# Side-chain changes in a minibinder against Cmr5

This site on Cmr5, a bacterial CRISPR type III-B/RAMP module-associated protein, poses a problem of mixed chemistry. Its helices present leucine and valine side chains among acidic, basic and amide groups, and an adjoining loop offers exposed backbone. A binder has to cover the greasy parts without stranding the polar ones away from water.

The target sequence is: MNVETKCAHYGSRIVDQAADRKKVETVTRNSLGVLREQGIFAFYLYLQYRSKEGGSLVWQQVKALWRDQEVGPLMSGGGNDRQQVIALTKDLNDLLLARQVAERALIYALYGLRAGG

The starting 78-residue minibinder is: SLSPAEEEAERLKPRGKVNGKILDEKFEKLKNAPGSLSKKELKRIRAMAQLTLSEAAEEEKEFRAFLEEVIAMVNKLL

Structure prediction before any mutation:
């Protein structure tokens, strides 16, 4: 299975598991903006800040994407989520790929959240 | 102004160029020293090539062919 299909898979899980699709759409859209403008660590922090409004759902699916064996994996070590995100920033190629697959998954999630609405 | 699809294509062009440069370097390793790359590294190269290919415009035929060649070479090594 290729990485694009994996991005679609985890993006679809955000849609499927959204209890409040409007709140999850807002958090997904805003977190994509944070990811694009401010980077992966800010993206992680934003999702924790909005955890109760869908941020934890989005975070769990992006983390699962980064841990997927077909993506690399990009996240496989020990430590808490914060430590894992910091570790991800240590290799430029890993950082670029992590950002790019997360963006794709969030775009798929937004498409599904809006189409369902 | 640009349609939503056209805006996304313009946003993705700089990413394709960045990924292309990285994949050029990785392709040289695939050709010249494939044993120096772990299975994990091979899967990451393939993942980046696959994502880049999915985002490349259809008219970029040479670039798309290069990305397909990277993916094929990794698959042979795995």
């Amino acid at each position: 299975m290729n990485v694009e299909t994996k991005c679609a898979h985890y993006g679809s899980r955000i849609v499927d598991q959204a209890a409040d699709r409007k709140k999850v759409e807002t958090v997904t859209r805003n977190s994509l903006g944070v990811l694009r403008e401010q980077g992966i660590f800010a993206f992680y922090l934003y999702l924790q800040y909005r955890s109760k409004e869908g941020g934890s759902l989005v975070w769990q699916q992006v983390k699962a994407l980064w841990r997927d064996q077909e993506v690399g994996p990009l996240m496989s070590g020990g430590g808490n989520d914060r430590q894992q995100v910091i570790a991800l920033t240590k290799d430029l190629n890993d950082l670029l790929l992590a950002r790019q697959v997360a963006e794709r998954a969030l775009i798929y999630a937004l498409y599904g959240l809006r189409a369902g609405g | 102004s640009l349609s939503p699809a056209e805006e996304e294509a313009e946003r993705l062009k700089p990413r394709g160029k960045v990924n292309g440069k990285i994949l050029d370097e990785k392709f040289e390793k695939l050709k010249n020293a494939p044993g120096s790359l772990s299975k994990k590294e091979l899967k990451r190269i393939r993942a980046m090539a696959q994502l880049t290919l999915s985002e490349a415009a259809e008219e970029e035929k040479e670039f798309r062919a290069f990305l397909e060649e990277v993916i094929a070479m990794v698959n042979k090594l795995l």

All structures and binding effects here are predicted, not measured. Each candidate is built on the incumbent, meaning the best design so far, and every change is in the binder.

## Ile22Asp

Ile22Asp is likely a major setback. Ile22, in helix 1, only grazes the target's Asn93 and Leu96, yet with aspartate no reliable binding arrangement emerges. A carboxylate may be costly beside that leucine, or it may destabilize the binder's helix. Isoleucine stays.

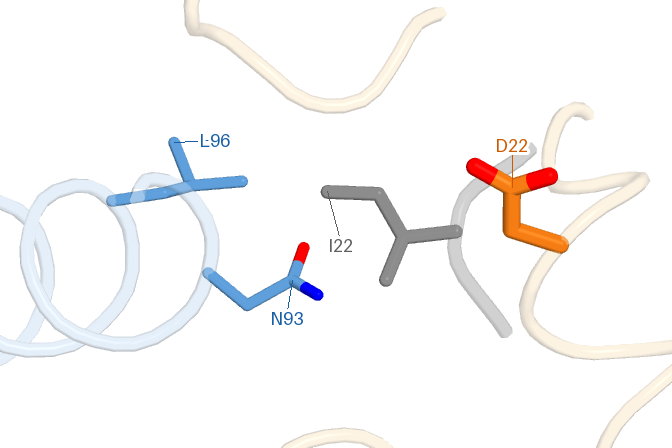
Ile22Asp near target Asn93 and Leu96, with the old side chain in gray, the new one in orange and target residues in blue. Each close-up shows one of several predicted models, with close polar atoms joined by dashes; a bond that most other predictions lack is treated as absent in the text.

## Arg11Tyr and Lys43Arg

The binder with Arg11Tyr and Lys43Arg is predicted to outbind the incumbent by a wide margin. In helix 1, Arg11 sits near the target's like-charged Arg36, whereas tyrosine rests against Arg36 and hydrogen-bonds to it and to target Glu103.

In helix 2, Lys43 hardly reaches target Gln69 and Gly72, while arginine lies against both and hydrogen-bonds to their backbone, a job that suits its guanidinium group. Binder Lys40 also gains a hydrogen bond to target Ser76. Either change could account for the gain, and both carry forward.

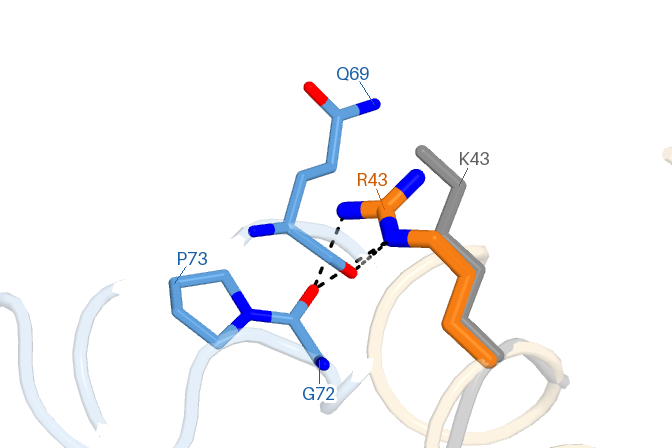
Lys43Arg beside target Gln69, Gly72 and Pro73.

## Glu41Lys

Introducing Glu41Lys increases the binder's predicted affinity. Glu41, in helix 2, has no lasting target contact, while lysine just brushes the target's Asp91. No salt bridge appears, so the benefit may come from a better long-range charge match. Lys41 is kept.

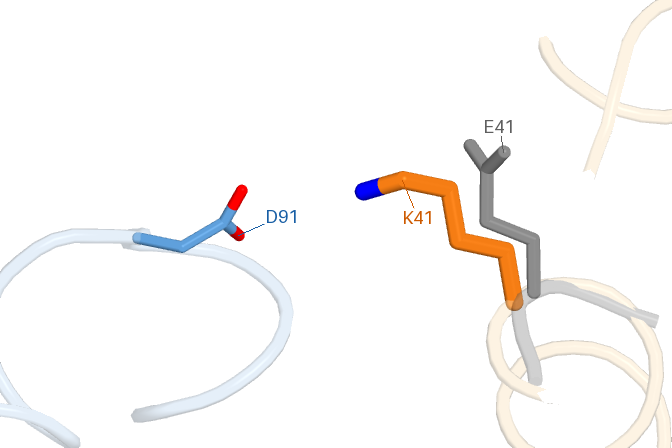
Glu41Lys near target Asp91.

## Glu69Asp

Glu69Asp is likely a wash. Neither acid engages the target from this helix 3 position, and the charge is conserved. A hydrogen bond appears between binder Ser54 and target Glu4 without evident benefit, and the incumbent stands.

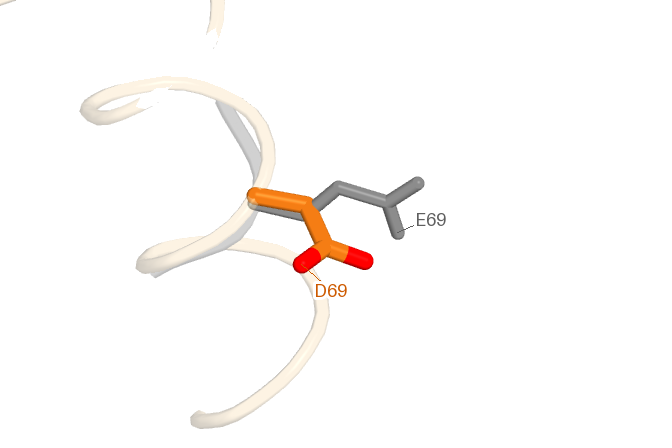
Glu69Asp, with no target residue close enough to draw.

## Ala72Ser

The binder with Ala72Ser is expected to match the incumbent. This position is also in helix 3, and neither the methyl group nor the new hydroxyl finds a steady partner on the target. Alanine remains.

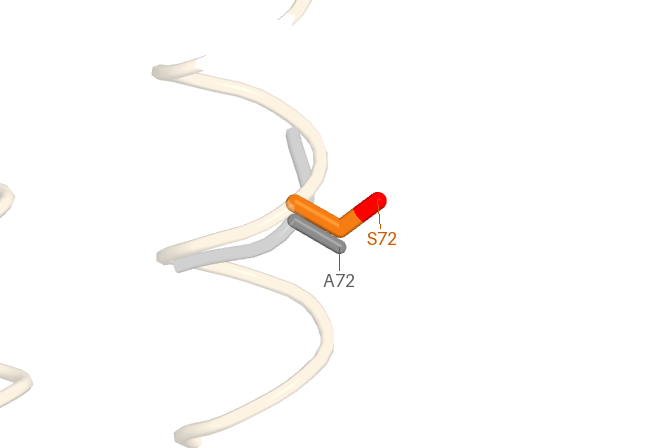
Ala72Ser, with no target residue within drawing range.

## Arg43Lys and Gln50Met

Introducing Arg43Lys and Gln50Met sharply decreases computed affinity. Lysine still touches target Gly72 but gives up the backbone hydrogen bonds to Gln69 and Gly72. Further along helix 2, methionine keeps glutamine's packing against target Val3 but loses the hydrogen bond to its backbone and the contact with Asn2.

Added packing between binder Ala47 and target Val71 does not compensate. Lost backbone recognition is a plausible cause, though the blame cannot be divided. Both changes are dropped.

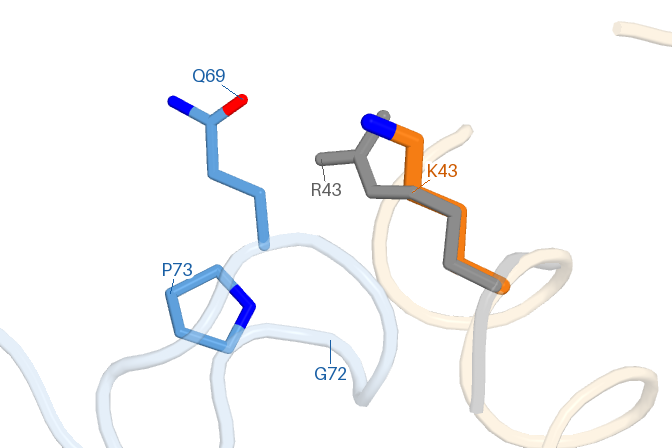
Arg43Lys beside target Gln69, Gly72 and Pro73.

## Tyr11Asp, Lys26Asn and Leu51Gln

Together, Tyr11Asp, Lys26Asn and Leu51Gln are likely a severe setback. In the incumbent's helix 1, Tyr11 engages target Arg36 and Glu103, and Lys26 skims Asn93. Leu51, in helix 2, lies against target Gln100 and Arg104. The candidate yields no convincing complex, perhaps because polar groups replace aromatic and aliphatic packing surface, and it is discarded.

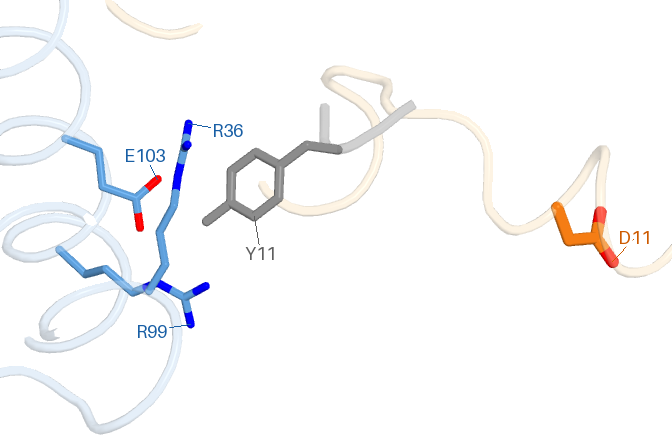
Tyr11Asp laid onto the earlier design's pose, near target Arg36, Arg99 and Glu103.

## Pro14Glu, Arg15Gln and Lys40Ile

The binder with Pro14Glu, Arg15Gln and Lys40Ile is modelled to outbind the incumbent. Position 14 has no steady target contact either way, but removing proline may stabilize helix 1. Gln15 retains the packing against target Gln100, shedding both a salt bridge to Glu103 and a like-charge encounter with Arg104.

In helix 2, Ile40 still meets target Gly72 but loses lysine's contacts with Pro73 and Ser76. The contacts alone do not explain the gain, and no change is isolated. All three carry forward.

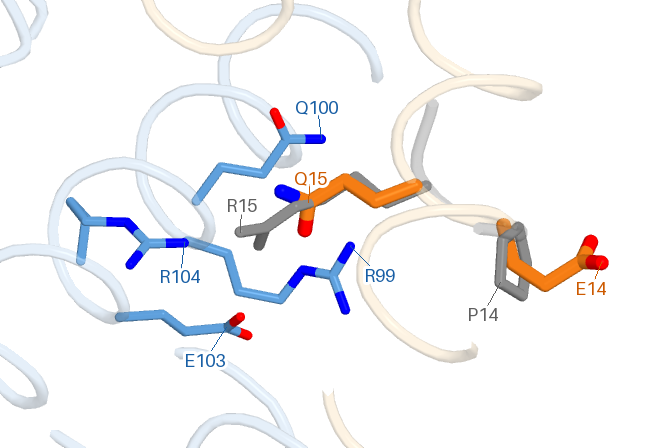
Arg15Gln and Pro14Glu, with target Arg99, Gln100, Glu103 and Arg104.

## Leu51Asp and Ser54His

Introducing Leu51Asp and Ser54His greatly decreases expected affinity. Leu51 nestles among target Gln100, Val101 and Arg104, and Ser54, a turn along helix 2, touches target Glu4. The candidate cannot be placed with confidence. Burying a charge at 51 or crowding at 54 could be responsible, and neither change is kept.

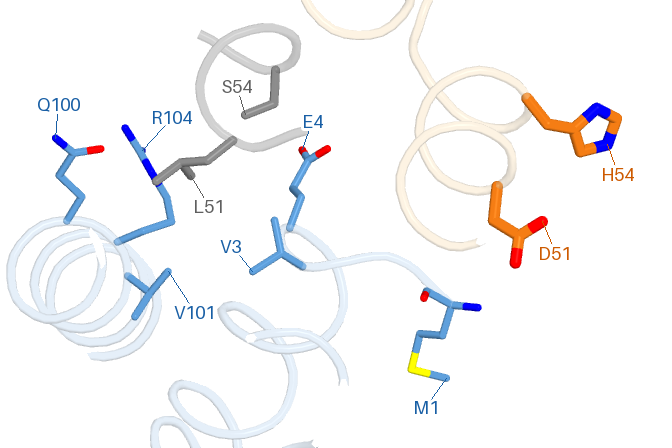
Leu51Asp and Ser54His overlaid on the earlier pose, with target residues including Glu4, Gln100, Val101 and Arg104.

## Asn19Asp

Asn19Asp is likely a large setback. This helix 1 residue hydrogen-bonds to target Gln100 in either form, but contacts shift elsewhere. Binder Tyr11 and Ser54 lose their packing against target Arg36 and Glu4, respectively, while binder Leu51 picks up target Val3 and Ser54 hydrogen-bonds to target Arg104.

Since the side chains are nearly the same shape, the cost of stripping water from a charge is a reasonable suspect. Keeping a hydrogen bond does not make a change safe. Asparagine stays.

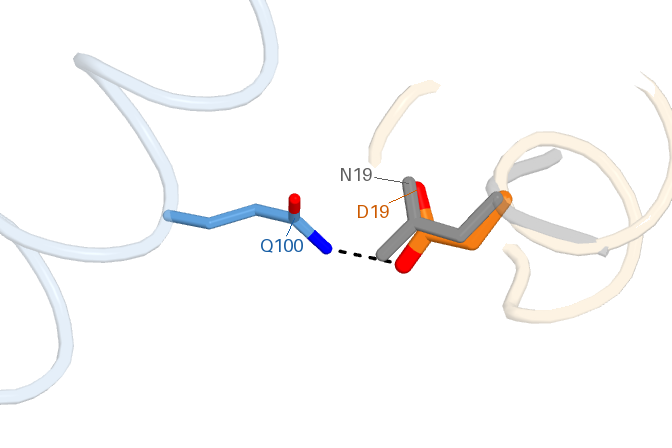
Asn19Asp beside target Gln100.

## Ile22Leu, Arg43Tyr and Leu51Pro

The binder with Ile22Leu, Arg43Tyr and Leu51Pro is predicted to fall far short of the incumbent. The original residues meet the target at Asn93, at Gln69 and Gly72, and around Val101, respectively, while the candidate has no dependable bound structure. Proline may disrupt helix 2, and tyrosine cannot reproduce arginine's spread of hydrogen-bond donors. The incumbent holds.

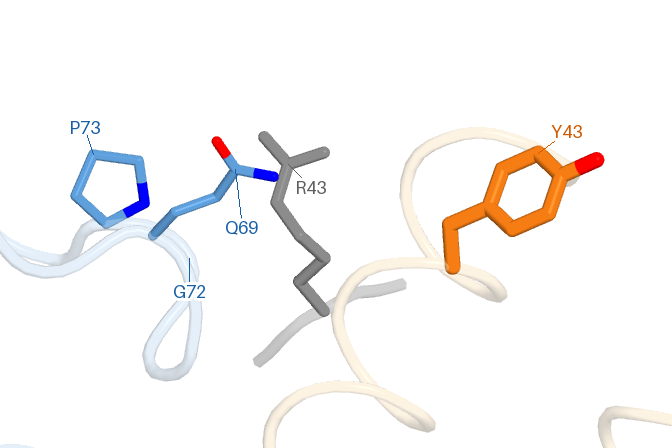
Arg43Tyr laid onto the earlier pose, beside target Gln69, Gly72 and Pro73.

## Arg43Pro, Arg44His and Leu51Phe

Introducing Arg43Pro, Arg44His and Leu51Phe steeply decreases predicted affinity. In the incumbent, Arg44 hydrogen-bonds to the backbone of target Pro73, forms a salt bridge with Asp94 and lies along Leu74 and Leu97. Histidine probably lacks the reach and charge for this, while proline may distort helix 2 and phenylalanine may crowd leucine's place. No trustworthy complex is available to separate these ideas, and the candidate is dropped.

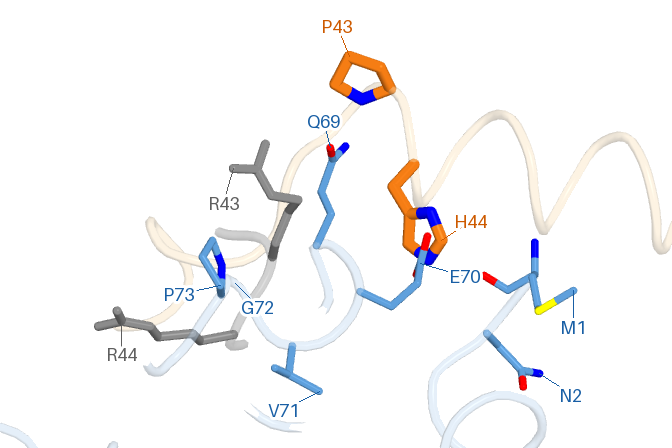
Arg44His and Arg43Pro on the earlier pose, with target residues including Gln69, Glu70, Val71, Gly72 and Pro73.

## Val18Ile

Val18Ile likely makes little difference. Both side chains only graze target Leu96 from helix 1, so the extra carbon seems to add no useful packing. Valine is retained.

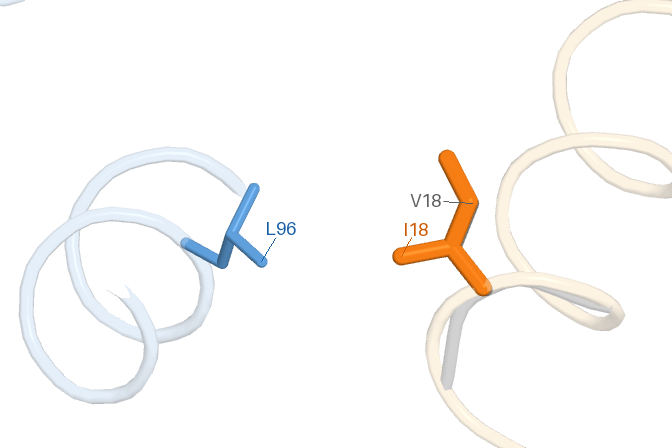
Val18Ile near target Leu96.

## Ala47Tyr, Leu51His and Ser54Lys

The binder with Ala47Tyr, Leu51His and Ser54Lys is expected to underperform the incumbent badly. These positions line one face of helix 2, where Ala47 fits against target Val3 and Leu97, Leu51 against the Val101 patch, and Ser54 against Glu4. No clear binding mode survives, possibly because bulkier or more polar groups hold the helix off the target. None is adopted.

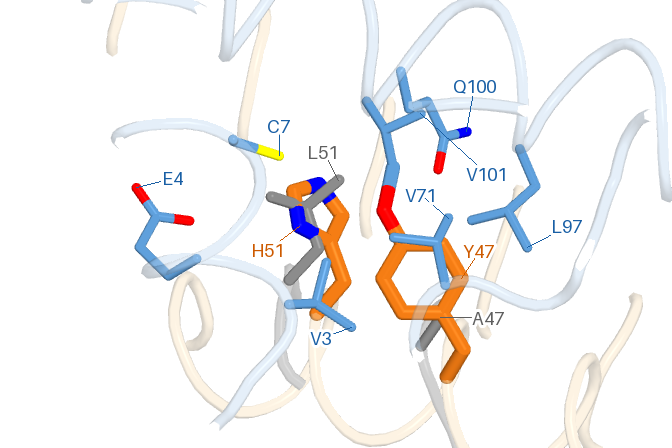
Ala47Tyr and Leu51His, with target residues including Val3, Val71, Leu97, Gln100 and Val101.

## Val18Arg and Met48Tyr

Introducing Val18Arg and Met48Tyr decreases modelled affinity. Arg18 trades a faint contact with target Leu96 for proximity to the like-charged Arg99. In helix 2, Met48 rests on target Leu97, whereas tyrosine contacts both Asn93 and Leu97 and hydrogen-bonds to their backbone. Repulsion may outweigh those additions, or the ring may carry its own cost. Both changes are left behind.

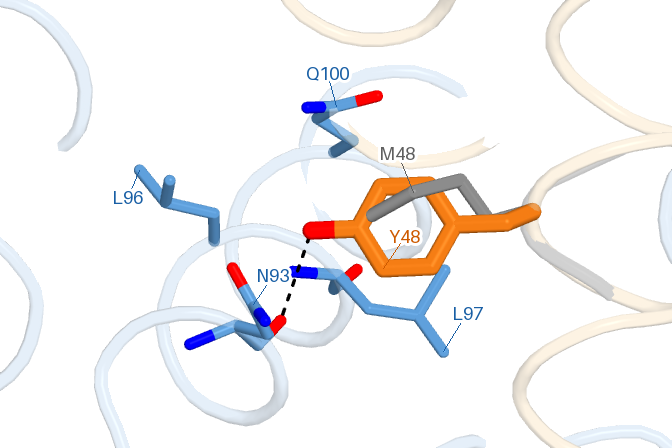
Met48Tyr among target Asn93, Leu96, Leu97 and Gln100.

## Tyr11Arg

Tyr11Arg is likely a wash. Arginine loses tyrosine's packing and hydrogen bond with target Glu103, but it still lies against target Arg36 despite their shared charge. This hints that Lys43Arg mattered more in the earlier pair, although the binder has since changed, including the loss of nearby Arg15. Tyr11 stays.

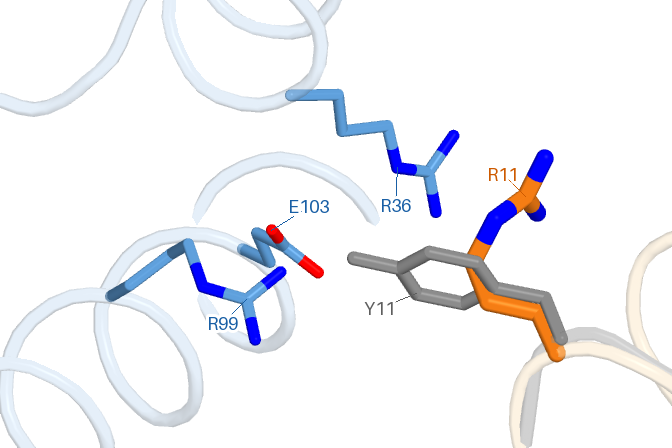
Tyr11Arg near target Arg36, Arg99 and Glu103.

## The resulting design

The best design carries Arg11Tyr, Pro14Glu, Arg15Gln, Lys40Ile, Glu41Lys and Lys43Arg. It is predicted to bind far better than the start, with a confidently modelled interface.

Its sequence is: SLSPAEEEAEYLKEQGKVNGKILDEKFEKLKNAPGSLSKIKLRRIRAMAQLTLSEAAEEEKEFRAFLEEVIAMVNKLL

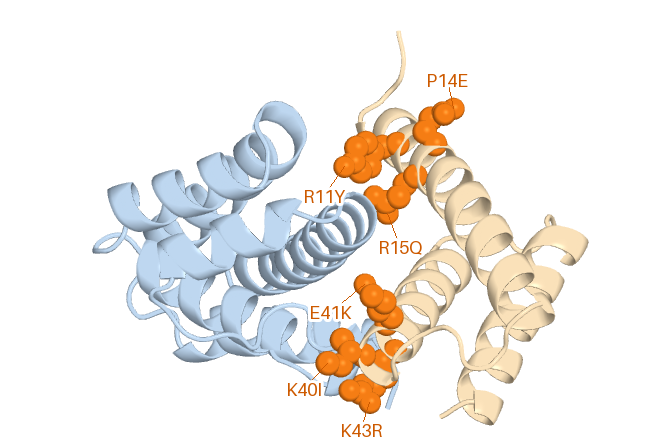
The final complex, with the target in pale blue, the binder in pale orange and side chains that differ from the start as orange spheres.

## What this target wants

The predictions favor a compact, largely nonpolar center on binder helix 2, with Ala47, Met48 and Leu51 covering target Val3, Leu97 and Val101. Every candidate replacing Leu51 fares far worse, though each also carries other changes.

Around that center, they favor long polar side chains. Binder Arg43, Arg44 and Gln50 hydrogen-bond to target backbone, while binder Glu8, Arg44, Arg46 and Glu55 pair with target Arg36, Asp94, Glu70 and Arg104, respectively. Lysine is preferred to glutamate at binder position 41, near target Asp91.

On helix 1, the models favor neutral amides facing target Gln100, most clearly Asn19, along with a hydrophobic Ile22. Position 11 accepts tyrosine or arginine, and position 18 valine or isoleucine. The conservative changes in helix 3 offer no predicted benefit.

The clearest thing to avoid is aspartate at binder position 19 or 22. On the weaker evidence of combined changes, the predictions also disfavor polar residues at 51, bulk at 47 and 54, proline within helix 2, and positive charge beside target Arg99.